# Mutating a nanobody against a bacterial nitrogen fixation protein

The target is a nitrogen fixation protein from bacteria.

Target sequence: MADLTCPSARAAPGAKLIGTLGADGRVKPLRTPLEVDADFIARAKRQGEPEARMRFAAPCAQGGCGHWTGQACGLIDRVLDHIATLPQDVRAKTLPPCTIRGDCRWYHQTGAEACRSCDLVVRLPAEPVAAE

Starting nanobody, numbered sequentially along the chain: QVQLVESGGGLVQAGGSLRLSCAASGIDISYVRMAWYRQDPGKQRALVARIYRSGSTEYDDSVKGRFTISRDNAKNTVHLQMNSLKPEDTAVYYCNALDYRDSTQYWGQGTQVTVSS

The predicted pose of the binder on its target:
Amino acid sequence: MADLTCPSARAAPGAKLIGTLGADGRVKPLRTPLEVDADFIARAKRQGEPEARMRFAAPCAQGGCGHWTGQACGLIDRVLDHIATLPQDVRAKTLPPCTIRGDCRWYHQTGAEACRSCDLVVRLPAEPVAAE
Amino acid sequence: QVQLVESGGGLVQAGGSLRLSCAASGIDISYVRMAWYRQDPGKQRALVARIYRSGSTEYDDSVKGRFTISRDNAKNTVHLQMNSLKPEDTAVYYCNALDYRDSTQYWGQGTQVTVSS
Repeated sequence: MADLTCPSARAAPGAKLIGTLGADGRVKPLRTPLEVDADFIARAKRQGEPEARMRFAAPCAQGGCGHWTGQACGLIDRVLDHIATLPQDVRAKTLPPCTIRGDCRWYHQTGAEACRSCDLVVRLPAEPVAAE
Repeated sequence: QVQLVESGGGLVQAGGSLRLSCAASGIDISYVRMAWYRQDPGKQRALVARIYRSGSTEYDDSVKGRFTISRDNAKNTVHLQMNSLKPEDTAVYYCNALDYRDSTQYWGQGTQVTVSS
């Protein structure tokens, strides 16, 4: 199985910061991803959960992720179902710029439809699956 | 032109089983999300089960452990295996397809399932 990247990973040392939440409620991509360390994460947590305002990328944890269904990322499946209930014009009309698309778990799994909705996804703080 | 045609409904005693089938034409189901809904008289359709393009499945709590949704991409069909049927499962069941590209939903004509006590 190819080694794929989660585009909405937890804030953890070694992850790459790839975007931040804009005033319109959408994630704005950074031009250049920033690898974050423990000090960055600790400072960010003083202002609330980083995932609520920042988008991180890291290797897909598959079974180590609470969203993994045993076969696939369940988060993007549920997101696309929800997005389908919204007006068509909330989604990007073309593929937006993306620094990780070639190895992206969501792109590999669902194609361009994930990318057209990606900036609408804000990872909620959820109870982690125990590390293995 | 997309068509979804359900079959396999009917009358069955409580505790019995039925297998619903949904044959699709005009759309390749391997690229879309498929689902089964039910409708009671006077109510809106309610989700029973869905199967994502990825193969992942989700079920309404009332049918977990008793119903199984599956797809056969080679035959362009989706199935709902309904075991341990209860009178409360009596409804018209509809096959549904969702195309994420344009949010178009397609519906079948429905098939009646009746579970006698």

All structures and binding outcomes here are computational estimates, and none has been measured.

## Position 103 in CDR3

Round 1 mutates the binder's serine 103 to arginine, and with it the binder is predicted to hold the target more firmly. Ser103 touches target Ala84 and hydrogen bonds to Arg91. Arg103 lies against target Ala84, Asp89 and Arg91 and hydrogen bonds to the backbone of Ala84, Leu86 and Gln88. Its reach and multiple donors probably suit these backbone carbonyls, although binder Arg50 loses a salt bridge to target Asp81. This variant becomes the template, the best design so far, on which new mutations are made.

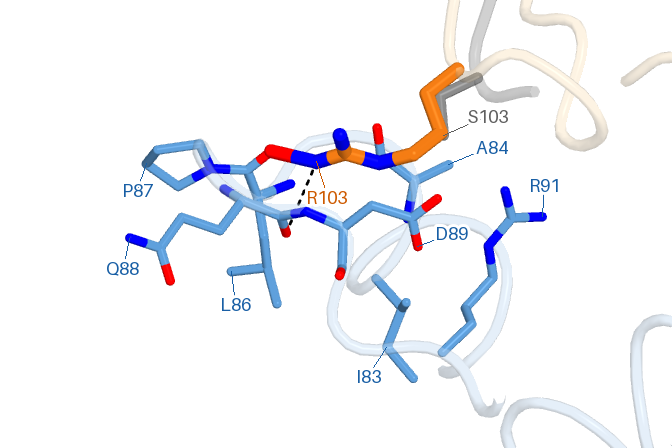
Serine 103 (gray) to arginine (orange), with target residues in blue, including Ala84, Leu86, Gln88 and Arg91. The close-ups each come from a single predicted structure, whose polar contacts are dashed; only those that persist from model to model count as bonds in the text.

Round 2 tests arginine 103 to methionine, and the computed verdict is detrimental. Met103 rests against target Ile83, Ala84 and Arg91, and binder Arg50 regains its salt bridge, but the three hydrogen bonds to the target backbone disappear. Methionine's side chain has no donors, which suggests that length alone is insufficient here. The template keeps Arg103.

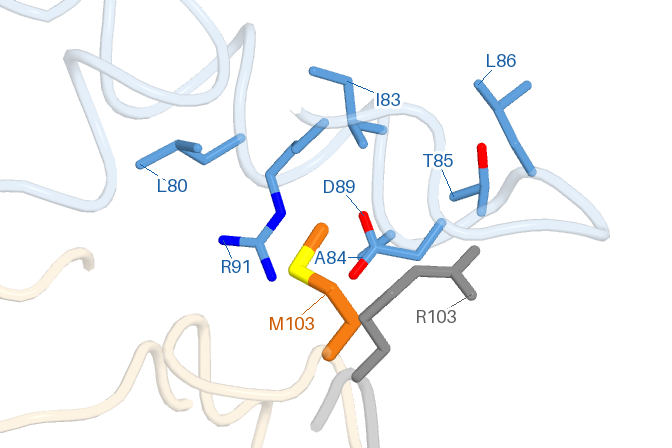
Arginine 103 to methionine, beside target Ile83, Ala84, Leu86 and Arg91.

## CDR2 and CDR3 along the target helix

In round 3, assuming the binder acquires tyrosine 52 to histidine, the complex is expected to be more stable. Tyr52, in CDR2, sits against target Asp77 and Asp81. His52 keeps both contacts, adds Arg78 and hydrogen bonds to Asp81, while binder Glu58 also meets target Arg78. The smaller ring seems to place a polar nitrogen conveniently on this charged helix. His52 joins the template.

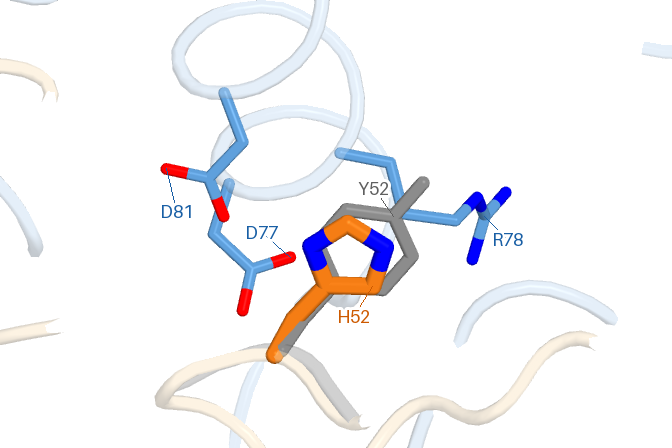
Tyrosine 52 to histidine near target Asp77, Arg78 and Asp81, with the old binder laid onto the new pose.

When you put both threonine 57 to serine and arginine 101 to lysine into the binder in round 4, predicted affinity falls. Position 57 has no steady target contact either way, and position 101 keeps its backbone hydrogen bond to target Arg91. Yet the binder shifts. Its Arg33 and Arg50 form salt bridges with target Asp81, while His52 loses its hydrogen bond to Asp81 and its contact with Arg78. Those losses may outweigh the gains, but neither mutation can be blamed alone. Both are dropped.

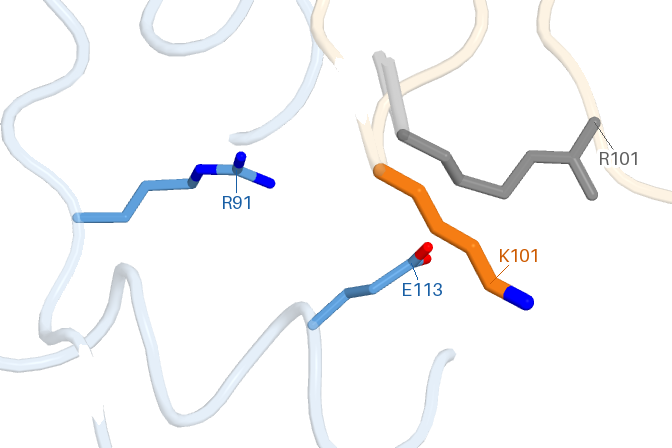
Arginine 101 to lysine, with target Arg91 and Glu113.

With glutamine 105 to leucine in round 5, the modelled binder holds the target less firmly. Gln105, in CDR3, only grazes target Thr85, and Leu105 makes no lasting contact. So small a difference does not explain the result. Gln105 stays.

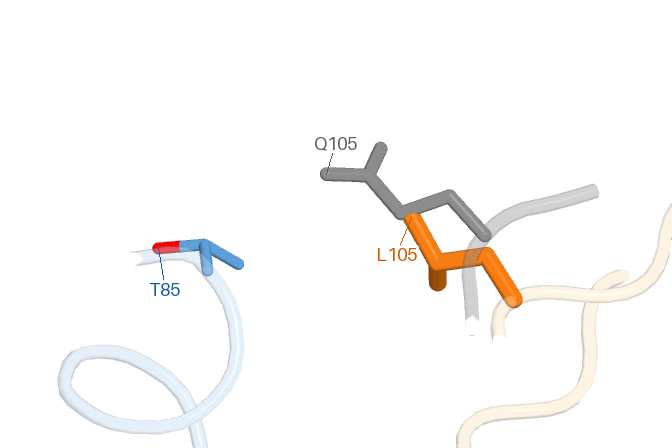
Glutamine 105 to leucine, with target Thr85.

Round 6 tries arginine 103 to tyrosine, and the prediction is strongly detrimental. In the template, Arg103 touches target Ala84, Gln88 and Asp89 and hydrogen bonds to the backbone of Leu86 and Gln88. The variant cannot be placed reliably, so its contacts are unknown. A rigid ring with one hydroxyl probably cannot replace arginine's several donors at this loop, and the template is unchanged.

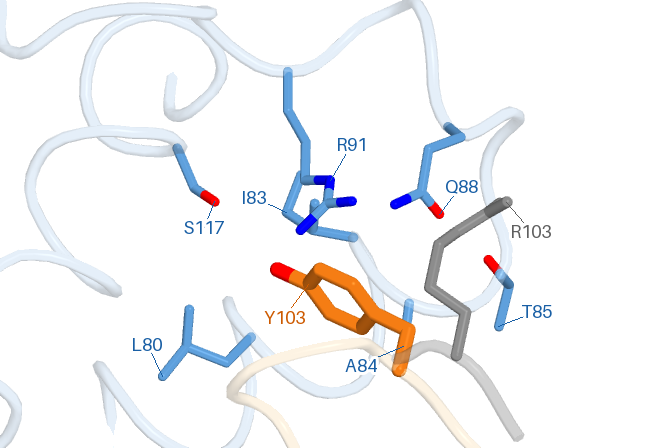
Arginine 103 to tyrosine, with target residues including Ile83, Ala84, Gln88 and Arg91.

Should the binder acquire leucine 98 to histidine, as in round 7, the complex is predicted to be far less stable. Leu98, in CDR3, lies against target Asp81 and Ala84, whereas the histidine variant yields no trustworthy arrangement. A flat, polar ring may fit beside the alanine's methyl group less well than leucine does. Leu98 is retained.

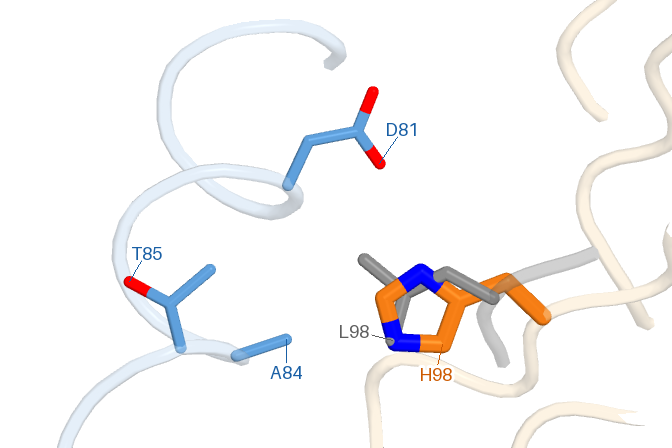
Leucine 98 to histidine, with target Asp81, Ala84 and Thr85.

## The target's acidic patch and its surroundings

When you introduce serine 54 to methionine and tyrosine 100 to arginine in round 8, computed affinity rises. In CDR2, position 54 keeps its backbone hydrogen bonds to target Thr69 and Asp77, and trades serine's side-chain bond to Asp77 for packing against Ala72 and Asp77. In CDR3, Tyr100 touches target Leu80 and Glu113. Arg100 preserves those contacts and forms salt bridges with Asp77, Asp81 and Glu113.

Elsewhere, binder Ser56 meets target Gly74, and binder Arg53 gives up a salt bridge to Asp81. A positive charge among three carboxylates is an attractive explanation, but the mutations arrive together and their contributions cannot be separated. Both enter the template.

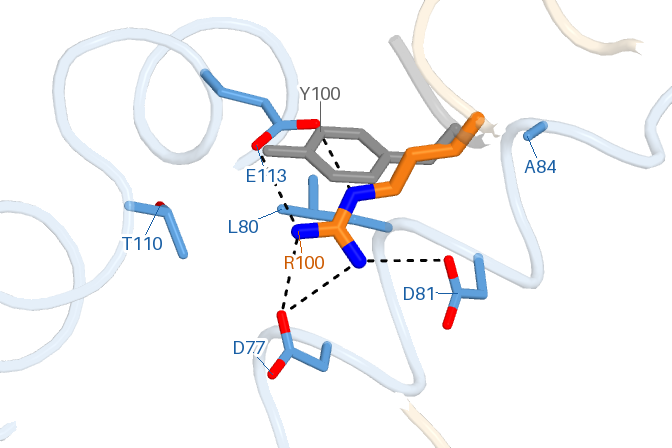
Tyrosine 100 to arginine, among target Asp77, Leu80, Asp81 and Glu113.

With leucine 98 to tyrosine in round 9, the binder's predicted hold is much weaker. Tyr98 hydrogen bonds to the backbone of target Ala84 and touches Ala84 and Thr85, but lacks leucine's contact with Asp81. Binder His52 also parts from target Asp77, and Arg103 loses its contact with Ala84 and its bond to Gln88. The bulky ring appears to gain one bond while disturbing both loops. The template keeps leucine.

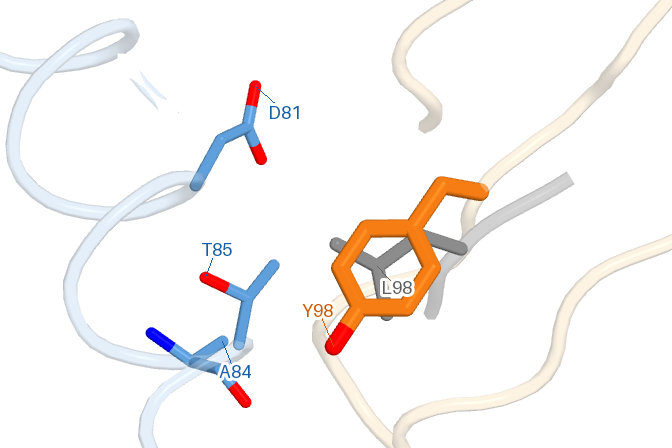
Leucine 98 to tyrosine, beside target Asp81, Ala84 and Thr85.

Round 10 evaluates arginine 33 to histidine, and the computed effect is severely detrimental. Arg33, in CDR1, leans on target Asp81, and no dependable complex emerges with histidine there. The shorter, mostly neutral side chain may be a poor substitute beside this acidic residue. Arg33 remains.

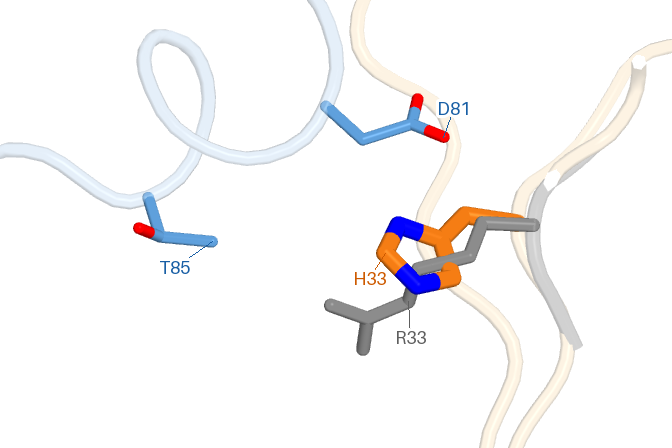
Arginine 33 to histidine near target Asp81 and Thr85, with the variant laid onto the template's pose.

Assuming the binder takes on arginine 53 to methionine and serine 56 to arginine in round 11, the complex is expected to be much less stable. Arg53 forms a salt bridge with target Asp77 and hydrogen bonds to the backbone of Gln109. Ser56 touches target Gly74 and hydrogen bonds to Arg78. The variant has no reliable placement. Removing a charge near Asp77 could hurt, as could adding one near Arg78, and neither mutation is kept.

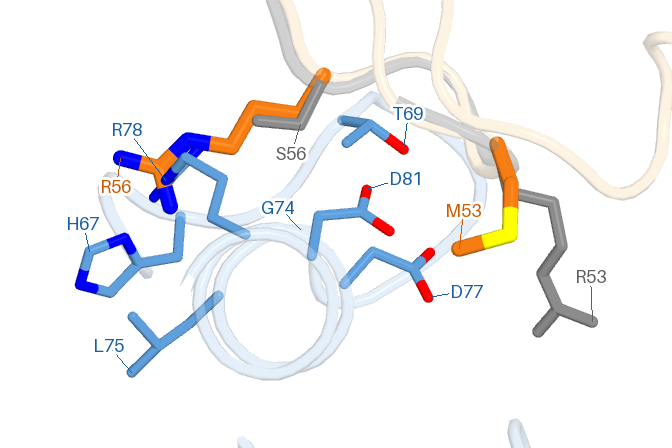
Arginine 53 to methionine and serine 56 to arginine, laid onto the template's pose near target Thr69, Gly74, Asp77 and Arg78.

When you combine arginine 53 to serine with arginine 101 to serine in round 12, predicted affinity falls sharply. Arg53 links target Asp77 and Gln109, while Arg101 now only brushes Arg91. Where the variant would sit is uncertain. The old contacts point to position 53, but two positive charges vanish together, so either mutation may contribute. Both arginines stay.

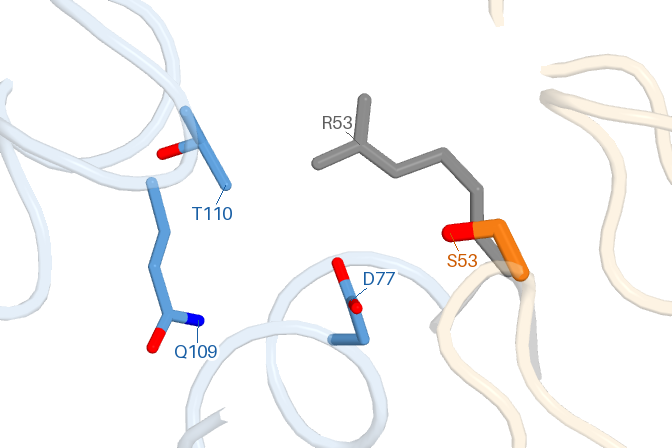
Arginine 53 to serine, laid onto the template's pose beside target Asp77, Gln109 and Thr110.

## CDR1 and CDR2 opposite target Asp77, Arg78 and Asp81

With histidine 52 to tyrosine and glutamate 58 to aspartate in round 13, the binder is predicted to grip less firmly. Tyr52 still touches target Asp77, Arg78 and Asp81 but lacks the hydrogen bond to Asp81. Asp58 turns a simple contact with target Arg78 into a salt bridge, while binder Ser56 loses both Gly74 and Arg78. The new bridge apparently does not repay these losses, and the pair is discarded.

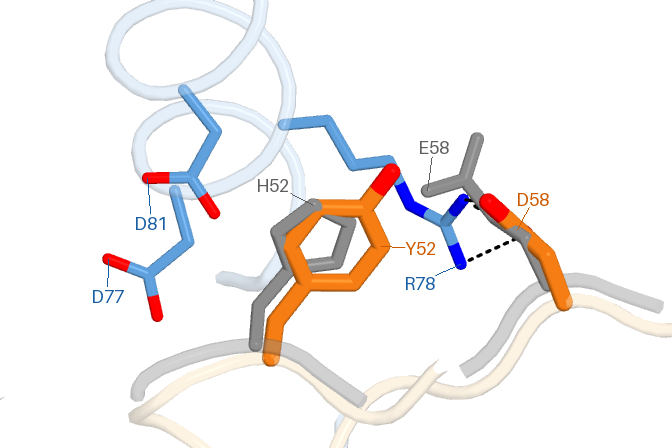
Histidine 52 to tyrosine and glutamate 58 to aspartate, with target Asp77, Arg78 and Asp81.

Round 14 assesses arginine 53 to histidine, and the modelled verdict is detrimental. His53 hydrogen bonds to target Asp77 through both backbone and side chain, but the salt bridge and the bond to the Gln109 backbone are gone. Binder Met54, Ser56 and Arg100 add contacts with target Gln109, Arg78 and Asp77, respectively. Arginine's charge and reach seem to matter more, and it stays in the template.

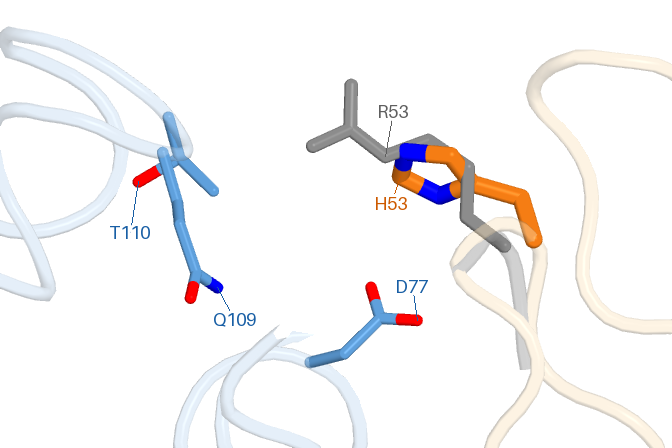
Arginine 53 to histidine, with target Asp77, Gln109 and Thr110.

If the binder acquires arginine 33 to asparagine and histidine 52 to valine, as in round 15, the computed complex is far less stable. Asn33 hydrogen bonds to target Asp81, but Val52 touches only Asp77, giving up Arg78 and Asp81. Binder Ser56 loses target Gly74 and Arg78, although binder Arg50 and Glu58 gain salt bridges to Asp81 and Arg78, respectively. Both shorter side chains may cover the helix less well, and their effects cannot be separated. Neither is carried forward.

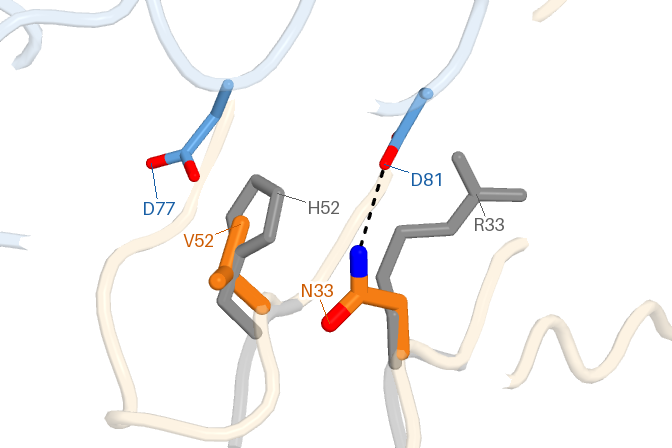
Arginine 33 to asparagine and histidine 52 to valine near target Asp77 and Asp81, with the old binder laid onto the new pose.

When you make histidine 52 to tyrosine alone in round 16, predicted affinity drops. The ring keeps its three target neighbours but again loses the hydrogen bond to Asp81. Binder Ser56 also parts from target Gly74, and Glu58 from Arg78. Tyrosine is therefore unfavorable even without round 13's Asp58, which supports a role for histidine's hydrogen bond. His52 stays.

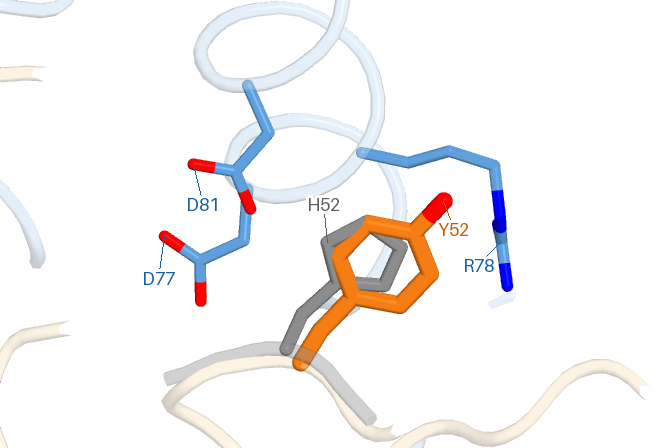
Histidine 52 to tyrosine, beside target Asp77, Arg78 and Asp81.

With histidine 52 to lysine in round 17, the binder is expected to hold the target far less firmly. No convincing placement shows what replaces the ring's contacts. Lysine might look suited to target Asp77 and Asp81, but Arg78 is also close, and a flexible, charged chain may be unable to mimic a compact polar ring. The mutation is rejected.

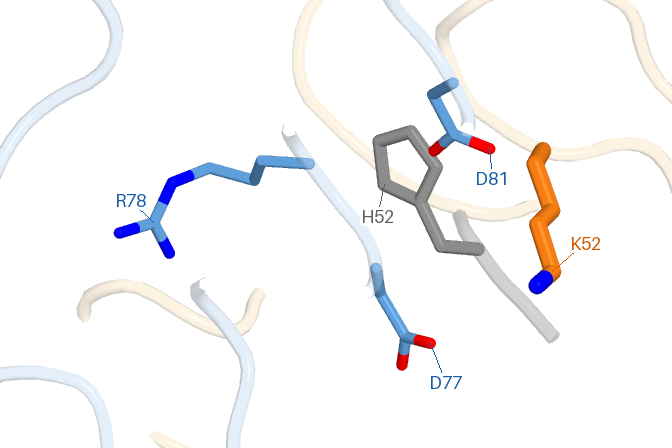
Histidine 52 to lysine, with target Asp77, Arg78 and Asp81.

Round 18 examines arginine 33 to lysine, and the predicted verdict is strongly detrimental. Lys33 touches target Asp81 as arginine does, and only binder Ser56's contact with Gly74 disappears. The contacts do not explain so large a loss, but positive charge alone appears insufficient. Arg33 is kept.

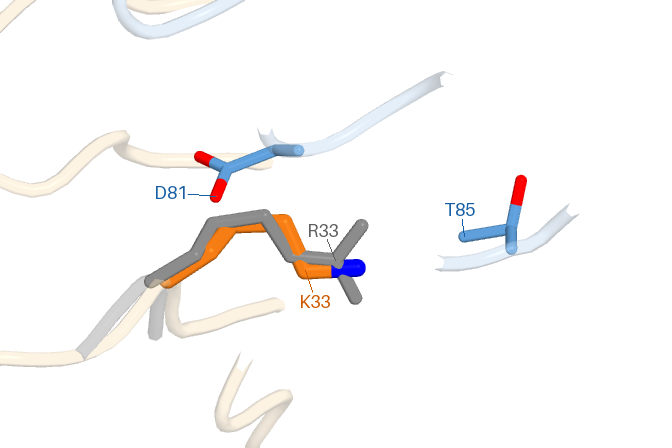
Arginine 33 to lysine, with target Asp81 and Thr85.

## The whole interface

The best design is the template from round 8, carrying tyrosine 52 to histidine, serine 54 to methionine, tyrosine 100 to arginine and serine 103 to arginine. It is predicted to bind far better than the starting nanobody, with a confidently modelled interface.

Final sequence: QVQLVESGGGLVQAGGSLRLSCAASGIDISYVRMAWYRQDPGKQRALVARIHRMGSTEYDDSVKGRFTISRDNAKNTVHLQMNSLKPEDTAVYYCNALDRRDRTQYWGQGTQVTVSS

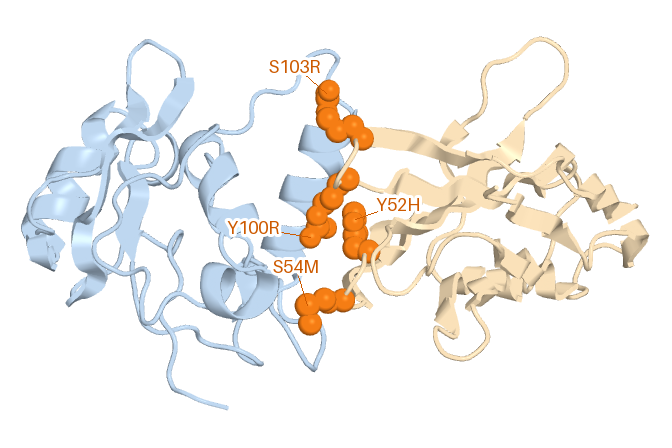
The whole final complex, with the target pale blue, the binder pale orange and the mutated side chains as orange spheres.

The predictions favor a binder that meets target Asp77, Asp81 and Glu113 with well-placed positive charges and hydrogen bonds. Binder Arg53 links Asp77 to the Gln109 backbone, His52 offers Asp81 a compact polar ring, and Arg33 rests against that same aspartate. Arg100 reaches all three acids, though its benefit is seen only together with Met54, which covers target Ala72. Further along, the predictions prefer aliphatic Leu98 against target Ala84, and the long, donor-rich Arg103 at the backbone of Leu86 and Gln88.

They disfavor histidine or tyrosine at binder position 98, methionine or tyrosine at 103, tyrosine or lysine at 52, and the shorter replacements tried for Arg33 and Arg53. Even conservative or peripheral mutations can lower predicted affinity, and a new hydrogen bond or salt bridge is no assurance of improvement when established contacts are lost with it.